# Designing a minibinder against the helix and strand face of an EthD family reductase

A phenylalanine on a β-strand near the target's C-terminus is the landmark of this site. A lysine precedes it in the chain, and a helical stretch with both hydrophobic and basic side chains runs alongside. The target is a bacterial EthD family reductase, and the binder is an 89-residue helical minibinder.

Target sequence: MIKVTVFYGNEEGKSFNMDYYVNTHMPLVQERLTPFGMRYYNVEQGISDTDPNAPPMYVAVGYLLFNDVDGVHEGFKTHGRELVGDVKNFTDIEPKFLISELVA

Starting binder: GKKVSDLSPEEKKELFKKNEKEFIFELNVAIQYLVSFMPDEVKKEYGIDVKDIEASKKELKKRLLEDLEAAVDFIEEFLDPSALDDLLN

Modelled complex:
């Protein structure tokens, strides 16, 4: 199983529209990428550092779970212009991507 | 409707001055999409050295900011052909 993780850093003066992300963007991602073996997504809202009095490193994190890495690359090759191009509609934070294998 | 790519060079400079933050954001996102999801042969076409991706991103961004025609074309190539059209409003 392959995971695509999208990190949105906690940057001073930047914003993140969680309602749009949860209700518009991520449903769109699932609709476009399900034919490429995407199984489900999760969304996390950052609440703190490990020190509970310190702000989180990330304001939001998205997870996409895929059957295999070929589905990730073919899906984003086919639809990434639309899906990555939608980022401006919910944030001015530059996304960071990690493609990883679930080993446990 | 009117596209950013249809603007004159002077009109593009004016648009960039008025919308610098938004323009740079779209450029950064387009570069991030290229390096994260495009095949190595496409990355090499744009001068991305897979052994030193961060330095290559910086050089590509510098080169594109020195040529706004190329930057507009790059953003529209890697995001959506209408990616910058919101700036026209």
């Amino acid at each position: 199983m392959i995971k695509v993780t999208v990190f949105y850093g906690n940057e001073e003066g930047k914003s993140f529209n969680m309602d749009y992300y949860v209700n518009t963007h991520m449903p769109l991602v699932q609709e476009r990428l399900t034919p490429f073996g995407m199984r489900y997504y999760n969304v996390e809202q950052g609440i703190s550092d490990t020190d509970p009095n310190a702000p989180p490193m990330y304001v939001a994190v998205g997870y996409l779970l895929f059957n295999d890495v070929d589905g990730v690359h073919e899906g984003f090759k086919t639809h990434g212009r639309e899906l990555v191009g939608d980022v401006k509609n919910f944030t001015d934070i530059e996304p960071k991507f990690l493609i990883s294998e679930l080993v446990a | 409707g009117k596209k950013v790519s249809d603007l004159s060079p002077e009109e593009k400079k004016e648009l960039f001055k008025k919308n610098e933050k938004e323009f740079i954001f779209e450029l950064n996102v387009a570069i991030q999409y290229l390096v994260s999801f495009m095949p190595d042969e496409v990355k090499k076409e744009y001068g991305i050295d897979v052994k030193d991706i961060e330095a290559s991103k910086k050089e590509l961004k510098k080169r594109l900011l020195e040529d706004l025609e190329a930057a507009v074309d790059f953003i529209e190539e890697f995001l959506d052909p209408s990616a910058l059209d919101d700036l026209l409003n």

All structures and outcomes here are computed, not measured, and reflect how a model judges the interface. Each mutant is built on the running best and compared with it. Mutations are always in the binder.

## The first helix, from Lys96 to Lys88 of the target

Gln32→Glu is predicted to improve binding. In the binder's first helix, Gln32 rests against the target's landmark, Phe97. Glutamate keeps that packing and adds a salt bridge to target Lys96. The two side chains have nearly the same shape, so the charge is the likely source of the gain. This mutant becomes the running best.

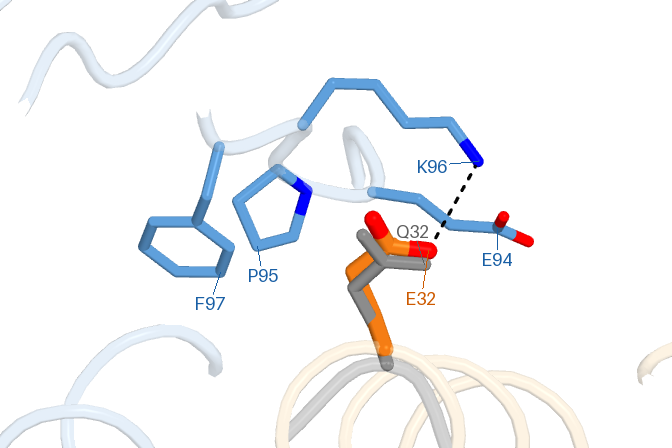
Gln32→Glu beside target Lys96 and Phe97, with the old side chain in gray, the new one in orange and target residues in blue. Only one of the repeated predictions is pictured each time, with dashes for its possible hydrogen bonds; the discussion ignores those that don't recur across predictions.

Glu26→Met leaves predicted binding about the same. Either side chain at this first-helix position lies against target Lys88. Elsewhere, binder Glu76 and Pro81 lose their contacts with target Arg81, and Ala83 loses a backbone hydrogen bond to target Lys88. Methionine offers no net advantage, so Glu26 stays.

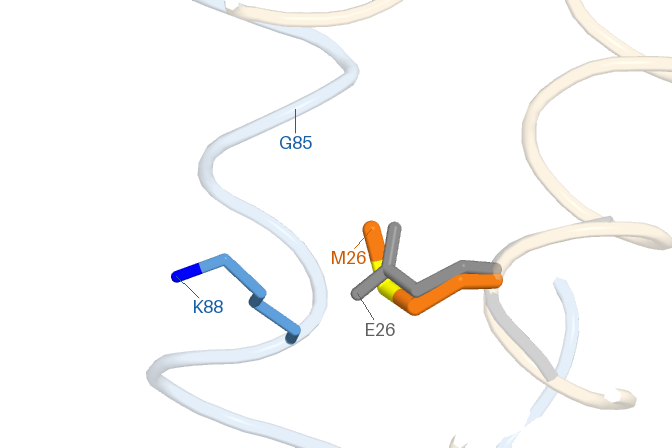
Glu26→Met with target Gly85 and Lys88.

## The hydrophobic patch and the helical flank

With Phe37→Leu/Phe78→Arg/Pro81→Glu, the modelled interface deteriorates. Phe37, late in the first helix, sits among target Val4, Phe76, Phe97 and Ile99, and the smaller leucine no longer reaches Val4. Position 78 only grazes target Arg81 before and after, while Glu81 gives up most of the proline's packing there. Binder Asp86 also loses its salt bridge to target Lys88. An underfilled hydrophobic patch is a plausible cause, though not an isolated one, and the mutant is dropped.

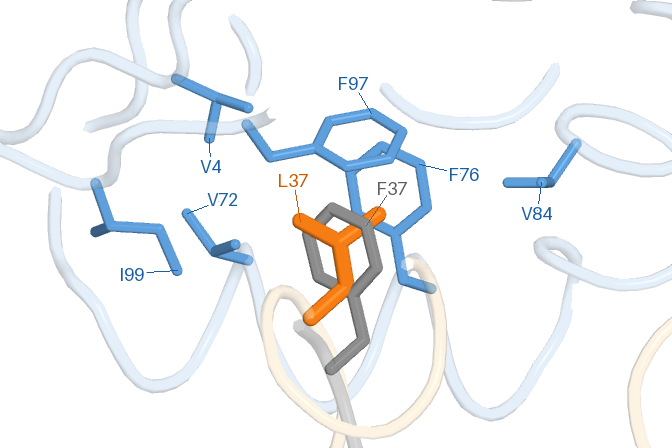
Phe37→Leu among target Val4, Val72, Phe76, Phe97 and Ile99.

Met38→Leu/Leu79→Met/Ala83→Val scores above the running best. Loop residue 38 remains in faint contact with target Lys77. Met79, in another loop, keeps the backbone hydrogen bond to target Arg81 and the packing on Val84, but leaves Gly85. Val83, in the fifth helix, now covers target Gly85 and Lys88 in place of alanine's backbone hydrogen bond. Binder Phe37 also gains packing on target Val72 and a backbone hydrogen bond to His73. A snugger fit may explain the gain, but no one mutation can claim it. All three are carried forward.

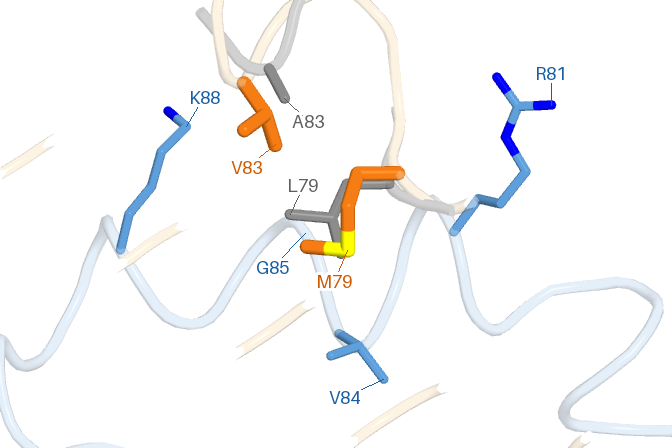
Leu79→Met/Ala83→Val along target Arg81, Val84, Gly85 and Lys88.

## The loop before the strand and the binder's aromatic residues

Phe25→Lys/Ser36→Tyr/Glu76→Asp scores far below the running best. The model cannot place this binder with confidence, so only the old contacts offer clues. Phe25 spreads across target Val87, Lys88 and loop residues Asp92 to Glu94, Ser36 sits against target Phe97, and Glu76 makes a backbone hydrogen bond to target Arg81. Replacing a broad ring with a charge could be costly, as could forcing tyrosine into a serine's space. None of the mutations is kept.

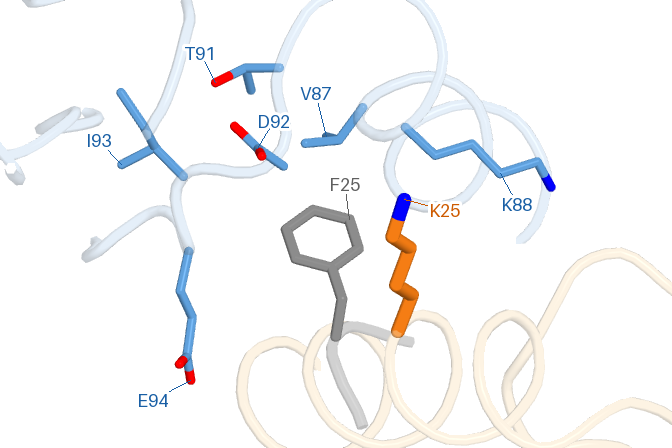
Phe25→Lys beside target Val87, Lys88 and Thr91 to Glu94.

For Phe23→Leu/Glu26→Ile/Asn89→Arg, the modelled interface improves. Of these positions only 26 touches the target consistently, and isoleucine packs on target Lys88 as glutamate did. The binder's Asp86 even loses its salt bridge to that lysine. Isoleucine may suit the lysine's hydrocarbon stem, but methionine was no help here, and the other mutations could act through the binder's fold. The contacts leave the gain unexplained. This is the new running best.

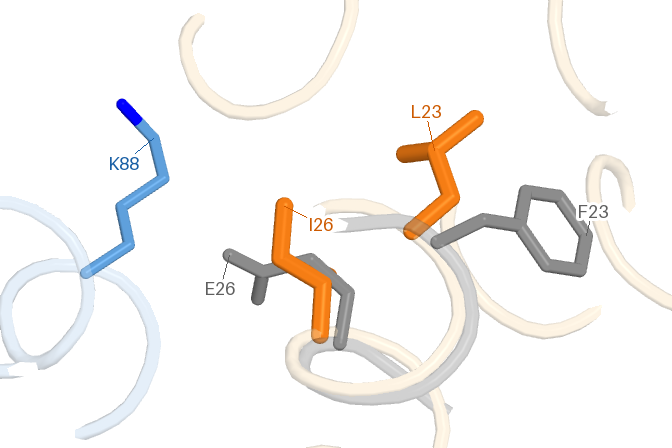
Glu26→Ile/Phe23→Leu shown with target Lys88.

Tyr33→Gly is predicted to impair binding. From the first helix, the tyrosine lies over target Gly80 and Val84 and hydrogen-bonds to the backbone of Phe76. A glycine on the target leaves room for a flat ring, which probably makes this a good match. Gly33 loses all of that and merely brushes target Phe97, and it may also loosen its own helix. New packing by binder Val29 and Met79 does not compensate, so Tyr33 stays.

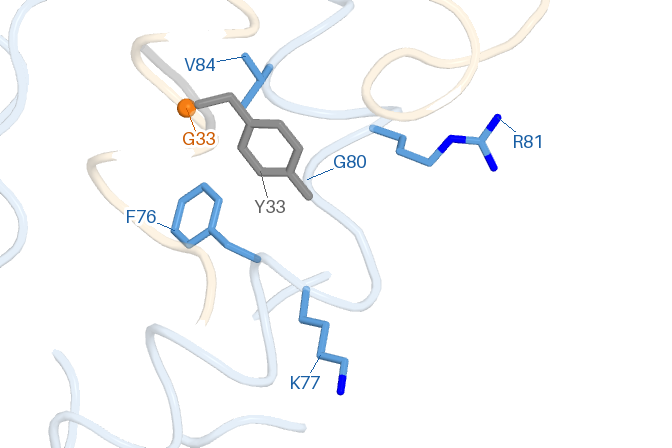
Tyr33→Gly facing target Phe76, Gly80 and Val84.

## The charged rim and the middle of the first helix

Ile26→Arg/Pro39→Arg/Asp80→Asn is predicted to impair binding severely. Arg26 still packs on target Lys88 but brings a positive charge close to it. In the binder's loops, Arg39 loses proline's slight touch on target Lys77, and Asn80 preserves the main-chain hydrogen bond with target Arg81. Binder Phe25, Ser36 and Phe37 each lose some packing. Every mutation shifts the charge in the positive direction near a basic target residue, so repulsion is a reasonable suspect. The mutant is discarded.

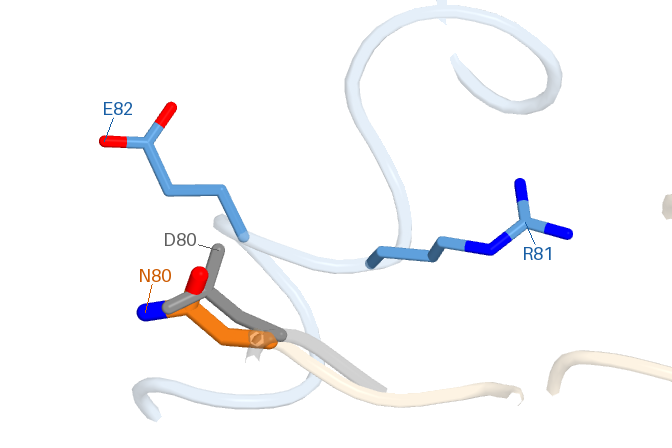
Asp80→Asn next to target Arg81 and Glu82.

Glu32→Leu/Leu38→Phe/Glu77→Tyr also scores far below the running best. Leu32 packs on target Pro95 and Phe97 and avoids glutamate's like-charge approach to Glu94, but it cannot pair with Lys96. Phe38 and Tyr77 retain the old contacts with target Lys77 and Arg81, respectively. Binder Phe37 shifts off target Val4 and Val72 toward His73. New salt bridges from binder Lys57 to target Glu94 and from Asp86 to target Lys88 do not rescue the design. The lost Lys96 pairing and the displaced ring may both contribute, and the running best stands.

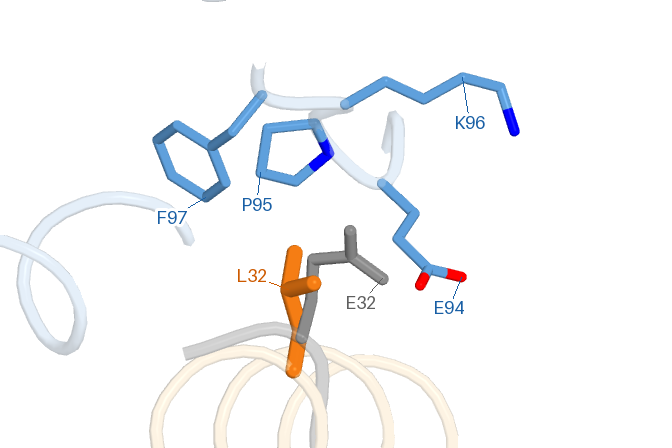
Glu32→Leu against target Glu94, Pro95, Lys96 and Phe97.

With Val29→Asn/Tyr33→Asp/Phe37→Gln, the modelled interface deteriorates sharply. No reliable placement emerges. These residues occupy successive turns of the first helix, with Val29 just reaching target Val84 and Pro95, Tyr33 covering target Gly80 and Val84, and Phe37 filling the hydrophobic patch. Making the whole stripe polar probably removes the main reason for the surfaces to meet. The mutant is set aside.

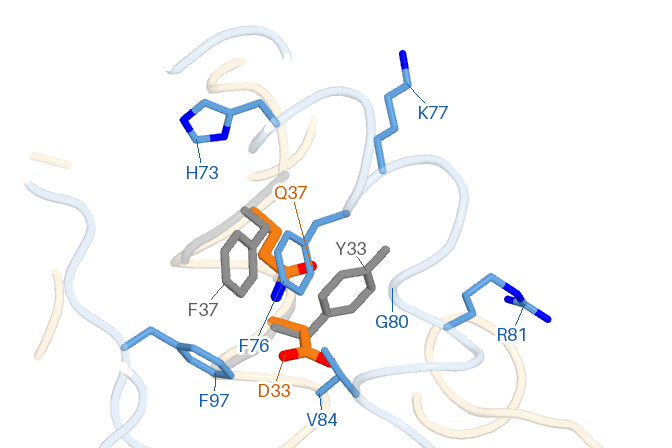
Phe37→Gln/Tyr33→Asp laid onto the earlier design's pose, near target His73, Phe76, Gly80, Val84 and Phe97.

## Around the target's Glu94

Phe25→Tyr scores level with the running best. The ring still packs on target Lys88, Asp92, Ile93 and Glu94, and tyrosine adds hydrogen bonds to the backbone of Thr91 and Ile93 while losing Val87. A hydroxyl has to shed water to make such bonds, so the exchange may simply break even. Phe25 is retained.

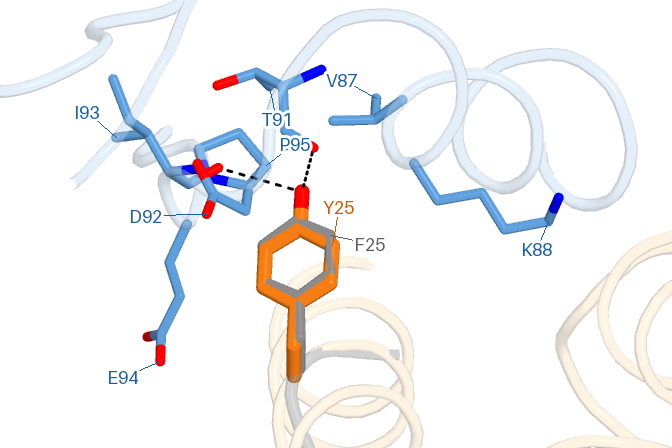
Phe25→Tyr with target Val87, Lys88 and Thr91 to Pro95.

Glu22→Tyr/Glu32→Trp/Asp80→Tyr brings a large drop in predicted binding. The model finds no trustworthy arrangement of the complex. In the running best, Glu22 skims target Lys88, Glu32 pairs with target Lys96, and Asp80 shares a main-chain hydrogen bond with target Arg81. Bulky rings thus replace acids that each sit near a basic residue. Crowding, lost attraction or both could be responsible, and nothing is carried forward.

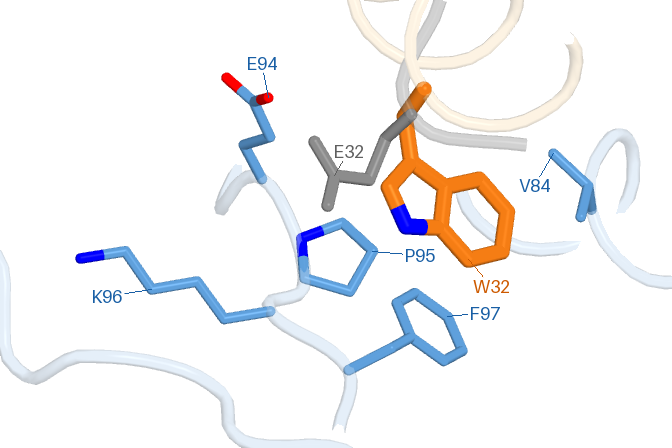
Glu32→Trp near target Val84, Glu94, Lys96 and Phe97.

Glu32→Tyr/Lys57→Gln/Met79→Trp ends up far below the running best. Again, the binder's position is uncertain. Changing Lys57, in the third helix, removes a positive charge near target Lys96, which should be favorable in isolation. However, Tyr32 cannot form the salt bridge to that lysine, and Trp79 may be too large for methionine's place on target Val84. The effects cannot be separated, and the mutant is dropped.

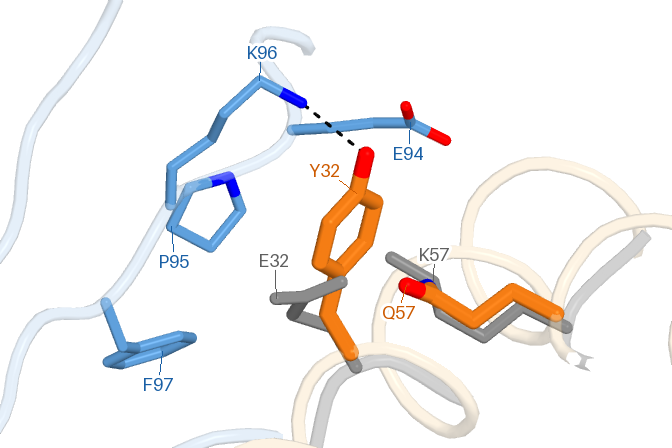
Glu32→Tyr/Lys57→Gln beside target Glu94, Lys96 and Phe97.

## The fifth helix and the target's Lys88

Asp86→Leu is predicted to impair binding markedly. By now this fifth-helix aspartate makes only glancing contact with target Lys88, whereas leucine packs against it, so the contacts do not account for the loss. The negative charge may help at longer range, or it may support the binder's own structure. Asp86 stays.

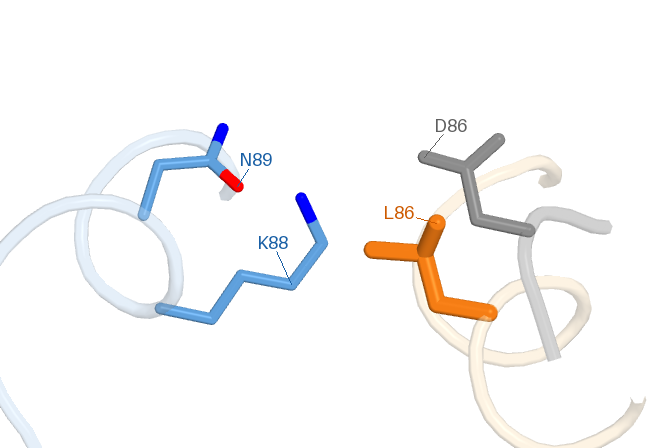
Asp86→Leu with target Lys88 and Asn89.

## The surface around the target's Phe76 and Val84

Glu32→Gln/Tyr33→Phe/Lys57→Gly scores below the running best. Gln32 packs on target Glu94 and Phe97 without bridging to Lys96. Phe33 still covers target Gly80 and Val84 and packs on Phe76, but lacks the hydroxyl that bonded to its backbone. Gly57 has no lasting target contact, and binder Phe25 slips off target Val87 and Glu94. The result fits the earlier preference for glutamate over glutamine at 32, although the other mutations may contribute. None is kept.

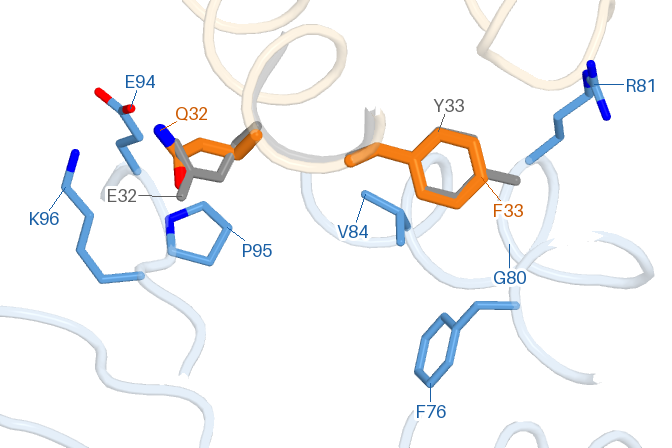
Tyr33→Phe/Glu32→Gln with target Phe76, Gly80, Val84, Glu94 and Lys96.

With Tyr33→Phe/Asp49→Glu/Met79→Ala, the modelled interface deteriorates. Phe33 again keeps the ring packing without the hydrogen bond. Ala79 loses methionine's packing on target Val84 and the backbone hydrogen bond to Arg81, while loop position 49 has no steady target contact either way. Binder Val29 settles onto target Val87 and Pro95, but not to any net benefit. Both Phe33 mutants fare worse, which suggests the hydroxyl is useful, though neither tests it alone. The running best is unchanged.

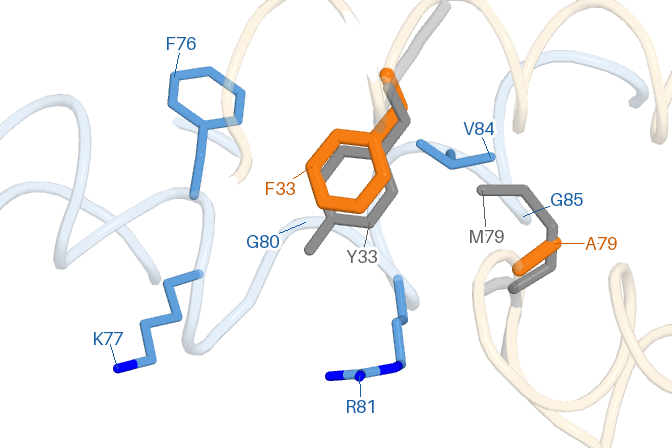
Tyr33→Phe/Met79→Ala along target Phe76, Gly80, Arg81, Val84 and Gly85.

## The whole interface

The best design overall carries Phe23→Leu/Glu26→Ile/Gln32→Glu/Met38→Leu/Leu79→Met/Ala83→Val/Asn89→Arg. It scores far above the starting binder, and its predicted interface is confident.

Final binder: GKKVSDLSPEEKKELFKKNEKELIFILNVAIEYLVSFLPDEVKKEYGIDVKDIEASKKELKKRLLEDLEAAVDFIEEFMDPSVLDDLLR

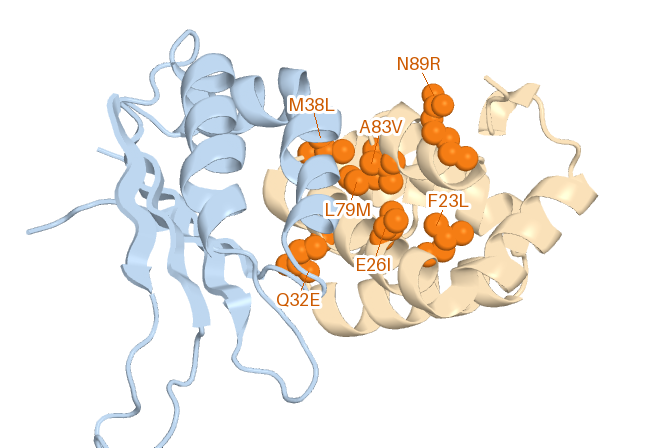
The final complex, with the target in pale blue, the binder in pale orange and side chains that differ from the start as orange spheres.

The predictions favor a stripe of aromatic residues along the binder's first helix. Phe37 fills the target patch of Val4, Val72, Phe76, Phe97 and Ile99, although its replacements were only tried alongside other mutations. Tyr33 covers target Gly80 and Val84 and bonds to the Phe76 backbone. At position 25, phenylalanine and tyrosine serve about equally well against the target's Lys88 and the loop beyond it.

Around that stripe, the predictions favor glutamate at 32 to pair with target Lys96, and aspartate over leucine at 86. Medium-sized hydrophobic side chains fit the flank, with Ile26 and Val83 on target Lys88, Leu38 on target Lys77 and Met79 on target Val84, though each arrived as part of a group. Backbone hydrogen bonds tie binder residues 76, 77, 79 and 80 to target Arg81.

The changes that the predictions argue against, mostly from combined mutants, are shrinking the aromatic stripe or making it polar, adding positive charge near target Lys77, Arg81 and Lys88, and replacing the binder's rim acids, above all Glu32, with bulky rings.